Improving a minibinder against the IS166 transposase C homeodomain protein

The target is the transposase C of IS166 homeodomain protein, from Enterobacteriaceae.

Target sequence: MNNELLDDIELLKAMLRKQQSRLRQYVCQVAGYEQEIERLKAQLDRLRRMLFGQSSEKKRHKLENQIRQAEKRLSELENRLNTARNLLEDASSVTDSPDTSPPSENPIASKPESPG

Starting binder, the first reference: MSRRLRRLLRRALRRQFRRIRRRVGKIVRKNGYGPAIVKIVALILELKFLKEMARVDPSSVPAYRRVKRRARRLVRRSGPDPPTRRRLEREIDR

Predicted complex (target, then binder):
């Protein structure tokens, strides 16, 4: 009798802890993307300054390619950030969708399937 | 953590707590417990929610203290047998 109540309490606490842990993982993923985006923006600033100071056409072409690749990567990360934010907003909304598996531990490698 | 992200986390924590809280009565009453015990269990869950919320929003600490006091009073007034009461008090104090 008393053990059944305590088992119910532990079940309810475990359900709450699981949801809290999942939410913390989404927050960590969002923060990781935000940090990497800031790193890429700083890299782009550096590359653009190097390009401005470069007179060699061959070296300018290489820098322009590097800038293009960094801009493509930045766009990809911004899309992933938007998707991760939408997942967190869905978890905070009135909609019940608790069955989503946590994303990968590596935020850079994580790939959301669709926008929220 | 940014302000936007903190706000989203607060809302998500509250929503998930409310979802689980709505299920307390059904789960606890299945074992034959009355409204007082259902309320005690709901307060214990609210304490766990407020403790996590206080990590994000320190203004939740006064609510945590109020709920803790309320839970202790309810256990004393309407509590079950002494061994179970002591276990509930330990859950409240954790």
């Amino acid at each position: 009798m008393n053990n059944e109540l305590l088992d119910d309490i532990e079940l309810l606490k475990a359900m709450l802890r699981k949801q809290q842990s999942r939410l913390r993982q989404y927050v960590c993923q969002v923060a990781g993307y935000e940090q990497e985006i800031e790193r890429l923006k700083a890299q782009l600033d550096r590359l653009r300054r190097m390009l401005f100071g470069q007179s060699s056409e061959k070296k300018r072409h290489k820098l322009e390619n590097q800038i293009r690749q960094a801009e493509k990567r930045l766009s990809e990360l911004e899309n992933r950030l938007n998707t991760a934010r939408n997942l967190l907003e869905d978890a905070s909304s009135v909609t019940d969708s608790p069955d989503t598996s946590p994303p990968s531990e590596n935020p850079i490698a994580s790939k959301p399937e669709s926008p929220g | 953590m940014s302000r936007r992200l903190r706000r989203l986390l607060r809302r998500a924590l509250r929503r998930q707590f409310r979802r689980i809280r709505r299920r307390v009565g059904k789960i606890v009453r299945k074992n034959g417990y009355g409204p007082a015990i259902v309320k005690i269990v709901a307060l214990i869950l609210e304490l766990k929610f407020l403790k996590e919320m206080a990590r994000v929003d320190p203004s939740s600490v006064p609510a945590y203290r109020r709920v803790k006091r309320r839970a202790r009073r309810l256990v004393r007034r309407s509590g079950p047998d002494p061994p179970t009461r002591r276990r509930l008090e330990r859950e409240i104090d954790r």

All structures and binding changes described here are computed predictions, not measurements.

1. The binder mutations are E91R and R94S. E91, in helix 4, forms a salt bridge with target K13 and lies near target E10, while the terminal R94 has no lasting contact. Against the target, this form is predicted to perform far worse than the reference. No reliable complex emerges, so new contacts cannot be read. Placing a positive charge opposite target K13 may contribute.

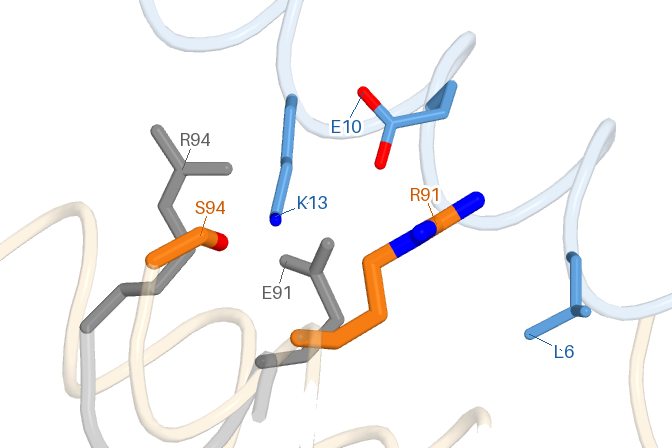
E91R and R94S with target L6, E10 and K13, showing old side chains in gray, new ones in orange and target residues in blue. Each close-up shows one of several predicted models, with close polar atoms joined by dashes; only those that persist from model to model count as bonds in the text.

2. I27L changes a helix 1 residue resting on target D8 and L12, and E52K a helix 2 residue that touches target Q20 and pairs with target R24. When both are introduced, predicted binding is greatly weakened. The binder's placement becomes uncertain. Reversing the charge facing target R24 is a likelier cause than the conservative leucine swap.

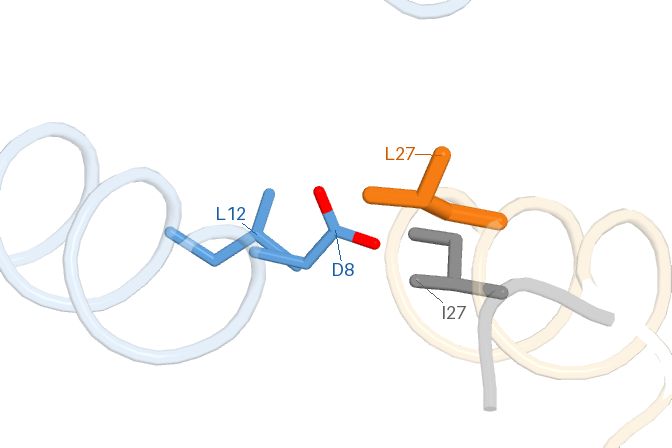
I27L with target D8 and L12.

3. L5V and I20W both fall in helix 1, where L5 packs against target V27 and V30, and I20 against target M15 and L16. Versus the reference, this variant is probably the stronger binder, and it becomes the new reference. V5 only grazes the target, whereas W20 keeps the isoleucine's partners and reaches target V94. The binder shifts, and its R4 leaves the like-charged target R85 for a salt bridge with target E34. The broader ring and better charge pairing could both help.

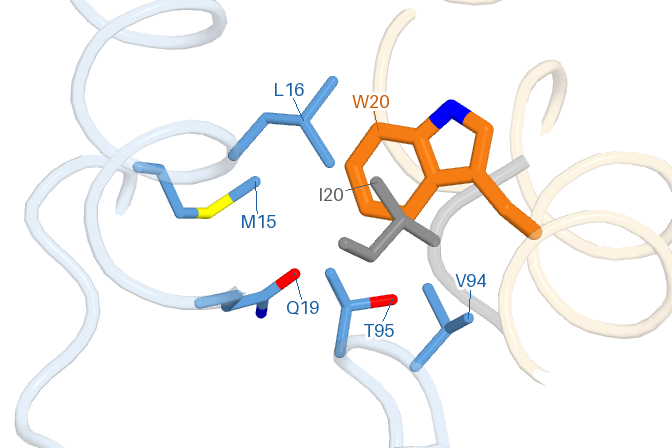
I20W with target M15, L16, Q19 and V94, the old binder overlaid on the new pose.

4. V5L restores leucine where valine lightly touches target V27, C28 and A31, and N31R replaces a helix 1 residue just brushing target D8. The predicted bottom line is much poorer binding. L5 rests on target A31 and R31 pairs with target D8, but binder R4 loses target A31, Q35 and E38. The new salt bridge may not repay the disturbance at the start of the helix.

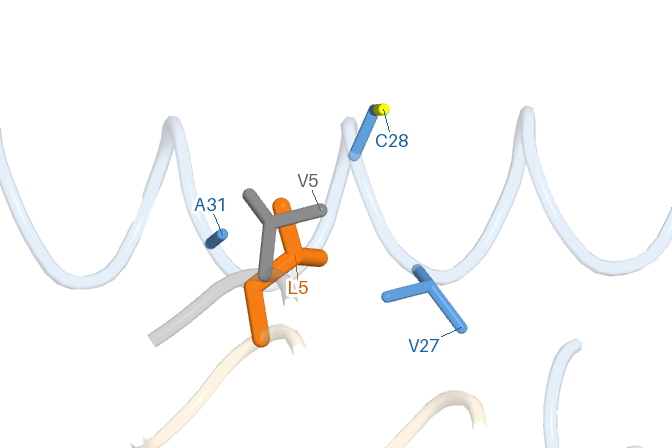
V5L with target V27, C28 and A31.

5. W20I removes the ring lying on target M15, L16 and V94, while E52N removes the charge paired with target R24. In this variant, predicted recognition of the target is far poorer. No dependable binding mode is found, plausibly because a hydrophobic anchor and a salt bridge disappear together.

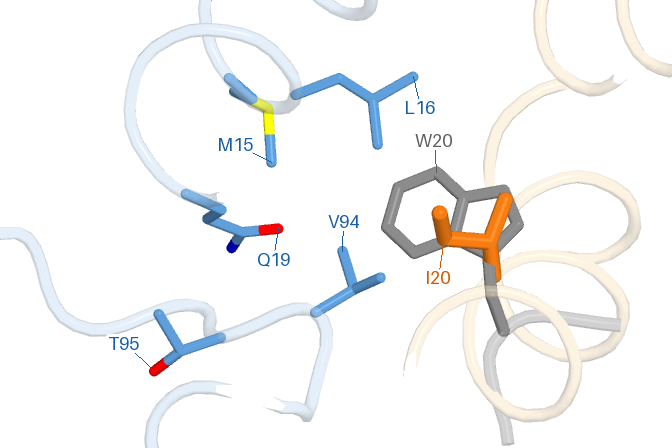
W20I with target M15, L16, Q19 and V94.

6. L13W enlarges a helix 1 residue that skims target Q20 and L23. K48Q neutralizes a helix 2 lysine lying against target L16 and near the positive target R17. This form is expected to perform worse than the reference. W13 packs on target Q20 and L23 and hydrogen-bonds to the Q20 backbone, while Q48 bonds to the backbone of target K13. Binder A12 and R4 lose contacts, suggesting that the bulky ring unsettles helix 1.

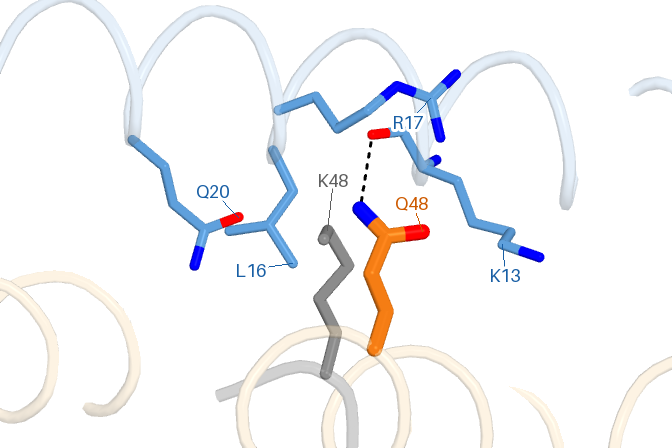
K48Q with target K13, L16, R17 and Q20.

7. Q16L alters a helix 1 residue touching target L23 and S92, and E91D shortens the acid paired with target K13. With both introduced, predicted binding is essentially unchanged, and the reference stays. L16 keeps the glutamine's partners and adds target Q19, while D91 preserves the salt bridge. Retaining the charge may matter more than length at position 91.

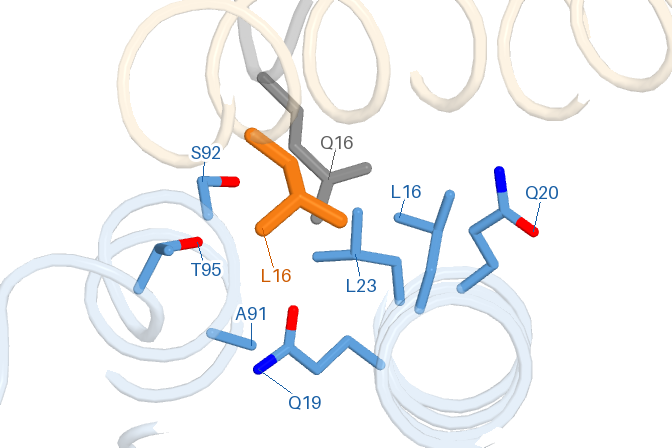
Q16L with target Q19, L23 and S92.

8. L8N makes a polar residue of a helix 1 leucine packed against target V27 and A31, and E52K reverses the charge facing target R24. Versus the reference, this variant is probably a far weaker binder. The complex cannot be modelled with confidence. Asparagine seems ill suited to that nonpolar patch, but every change at binder E52 so far has accompanied the same uncertainty.

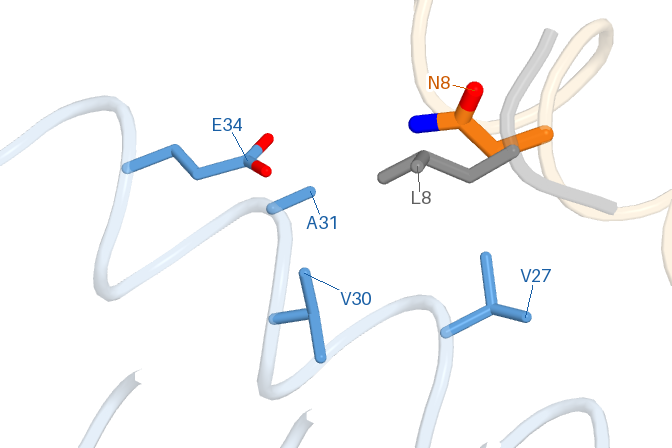
L8N with target V27, V30 and A31.

9. R4H replaces the helix 1 arginine that touches target A31 and Q35 and pairs with target E34 and E38. L9S shrinks a leucine lying on target R24 and V27. The modelled result is poorer binding. H4 keeps target A31 and hydrogen-bonds to target E34, but both salt bridges go, and S9 scarcely reaches target V27. Lost charge and lost packing could each contribute.

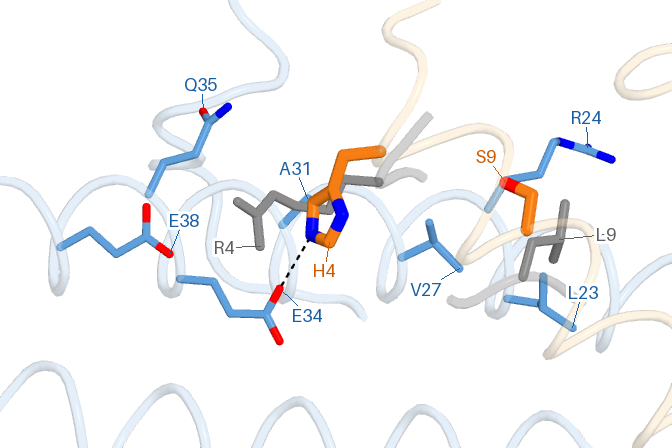
R4H and L9S with target R24, V27, A31, E34 and E38.

10. W20V shrinks the residue covering target M15, L16 and V94, and R94S removes a binder charge near the like-charged target K13. Predicted recognition of the target is much poorer. V20 only brushes target L16, S94 makes no lasting contact, and the binder moves, separating its R4 from target E34. Valine is probably too small to stand in for the ring.

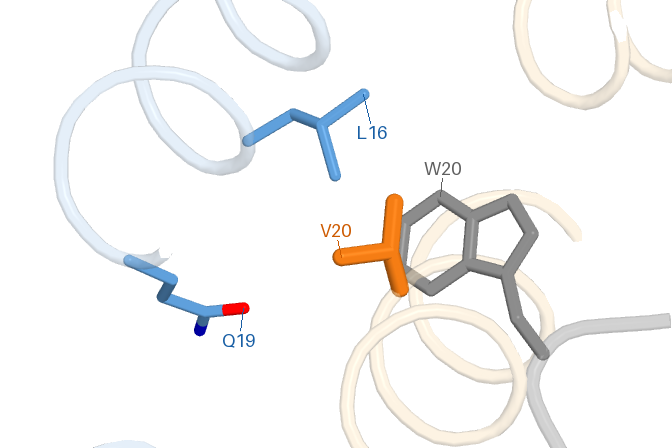
W20V with target L16 and Q19, the old binder overlaid on the new pose.

11. L9M changes the leucine on target R24 and V27, and K48Q the lysine beside target L16 and R17. Against the target, this form is predicted to outperform the reference, which it replaces. M9 extends its packing to target L23, and Q48 lies against target L16 and R17 without charge repulsion. Binder R94 also gains a salt bridge with target E10. Flexible methionine and neutral glutamine both look well matched, but K48Q also appeared in the weaker variant 6, so its own contribution is unclear.

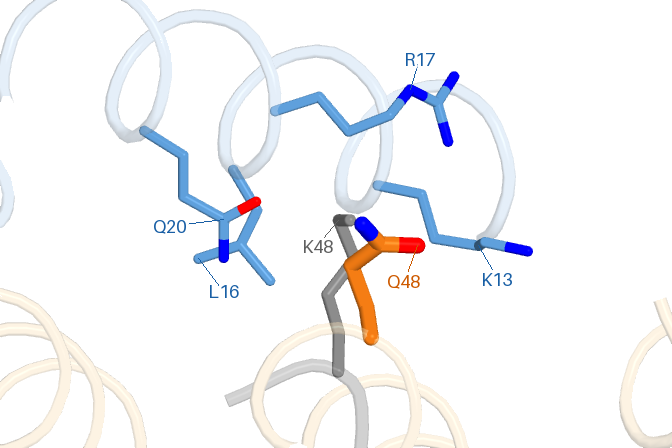
K48Q with target K13, L16, R17 and Q20.

12. L8V shortens a side chain spanning target V27, V30 and A31, and N31R replaces a residue that now has no stable contact. When both enter the reference, predicted binding is greatly weakened. V8 loses target A31, and binder Q16, R19 and W20 each give up an interaction. R31 again pairs with target D8, which apparently cannot offset losses elsewhere.

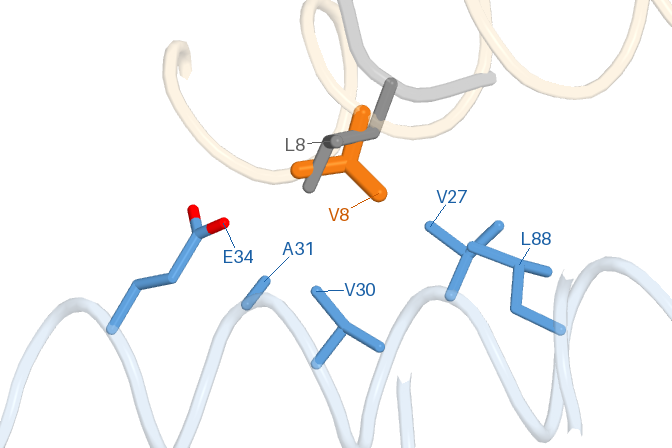
L8V with target V27, V30 and A31.

13. V5L enlarges the valine resting on target V27, and I27R charges a residue in slight contact with target L12. Versus the reference, this variant probably binds far more weakly. L5 adds target C28 and R27 pairs with target D8, but binder R4, L8 and R15 lose contacts. As in variant 4, leucine at position 5 and an arginine facing target D8 arrive together, and either might displace helix 1.

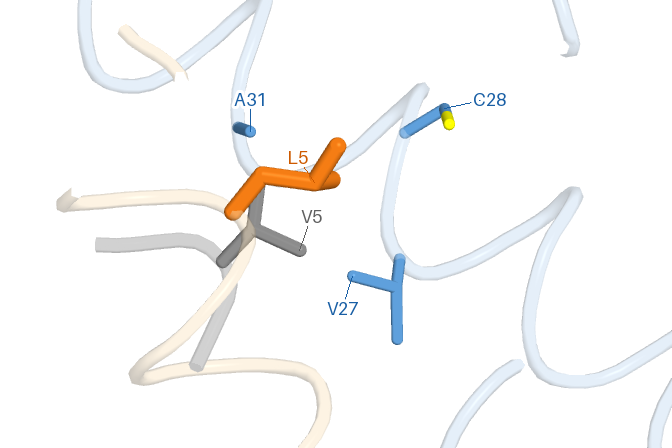
V5L with target V27, C28 and A31.

14. K26F changes a helix 1 residue with no regular target contact, and F49N a helix 2 residue that grazes target L16 and Q20. The computed verdict is much poorer binding. Neither position changes its contacts, so these do not explain the result. Binder R19 loses hydrogen bonds and W20 loses target V94, perhaps because F49 helps support the binder's own helices.

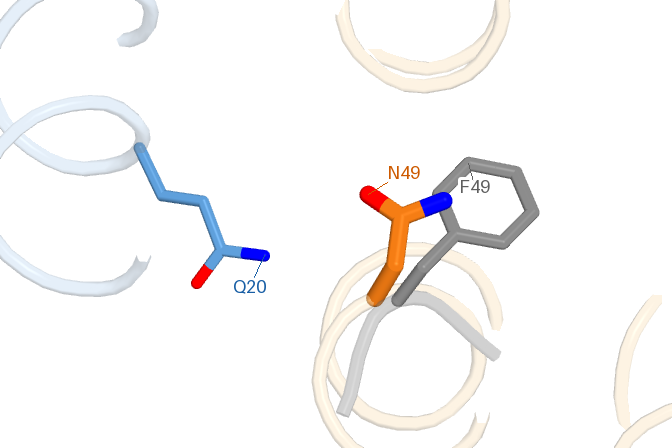
F49N with target Q20.

15. Q16K replaces a glutamine hydrogen-bonded to target Q19 and Q20. R19K replaces a helix 1 arginine that pairs with target E89 and hydrogen-bonds to target S92 and S93. Recognition of the target is predicted to be far poorer. K16 packs on target Q19, L23 and S92 and bonds to the target A91 backbone, while K19 merely rests on target S93. Lysine keeps arginine's charge but probably cannot reproduce its branching hydrogen bonds.

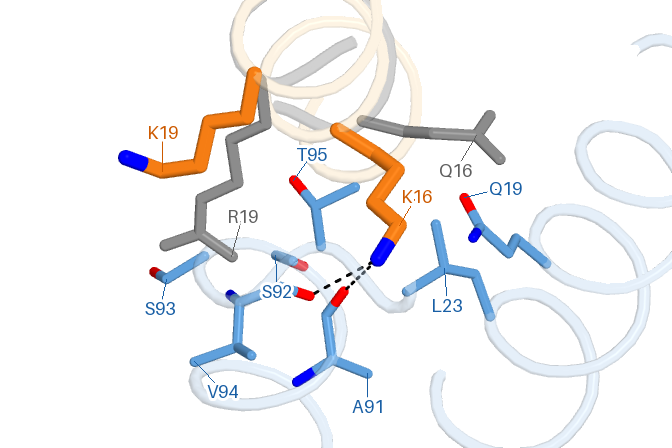
Q16K and R19K with target Q19, L23, A91, S92 and S93.

16. M9L reverts the methionine on target L23, R24 and V27. W20I reverts the tryptophan that covers target L12, M15, L16 and V94 and hydrogen-bonds to target Q19. This form is expected to perform far worse than the reference. L9 retains only target V27, and I20 only target L16, suggesting that the longer reach of the replaced residues matters.

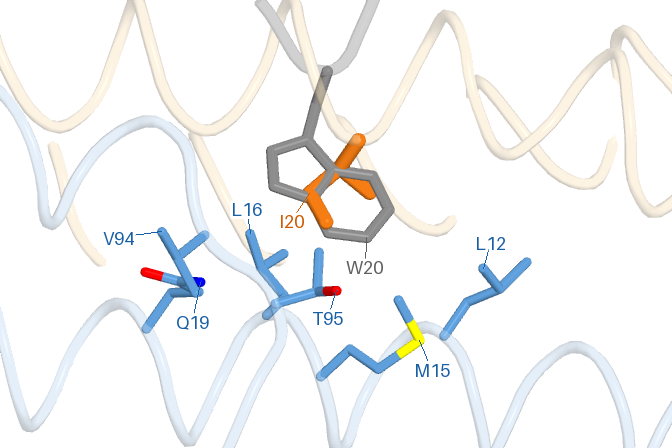
W20I with target L12, M15, L16, Q19 and V94.

17. L8V again shortens the leucine on target V27, V30 and A31, while R23L replaces a helix 1 arginine that touches target V94 and hydrogen-bonds to its backbone. With these mutations, predicted binding is sharply weakened. V8 keeps the same partners and L23 still touches target V94, but the backbone bond goes, as does the bond from binder R19 to target S92. A looser hold on this stretch of the target may contribute, though both L8V variants fare poorly.

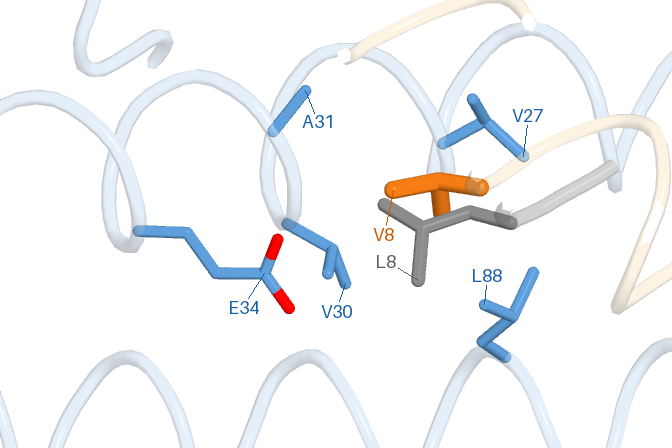
L8V with target V27, V30 and A31.

The best design is variant 11, carrying L5V, L9M, I20W and K48Q. Its interface is modelled confidently, and it is predicted to bind far better than the starting design.

Final sequence: MSRRVRRLMRRALRRQFRRWRRRVGKIVRKNGYGPAIVKIVALILELQFLKEMARVDPSSVPAYRRVKRRARRLVRRSGPDPPTRRRLEREIDR

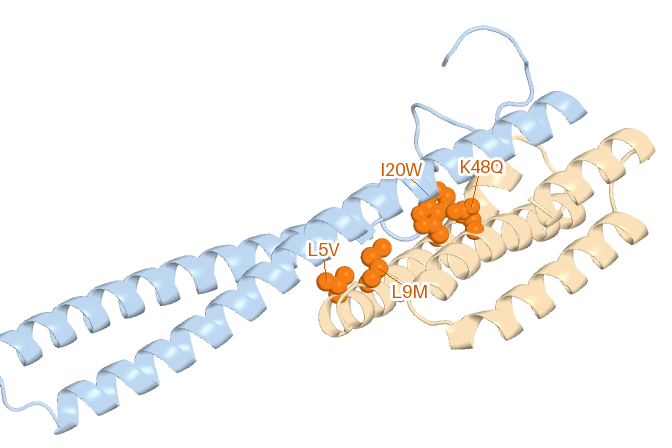
The final complex, with the target in pale blue, the binder in pale orange and side chains that differ from the start as orange spheres.

Because the mutations come in pairs, each positional preference is an inference. The predictions favor nonpolar side chains along binder helix 1, fitted to the target's long helix: a compact valine at 5, leucine at 8 and methionine at 9 around target L23, V27, V30 and A31, and tryptophan at 20 bridging target L12, M15 and L16 to V94.

Around this packing, they favor complementary polar groups: binder R4 facing target E34 and E38, binder R19 and R23 holding the target stretch from E89 to V94, and acids at binder positions 52 and 91 facing target R24 and K13. Neutral glutamine at 48 appears to suit target R17, and binder F49 is worth retaining despite its slight contact.

The predictions disfavor shrinking binder positions 8, 9 or 20, enlarging 5 or 13, and removing or reversing established charge pairs. They also disfavor arginines at 27 or 31 aimed at target D8, since each variant that gains this salt bridge loses contacts elsewhere and is expected to bind far more weakly.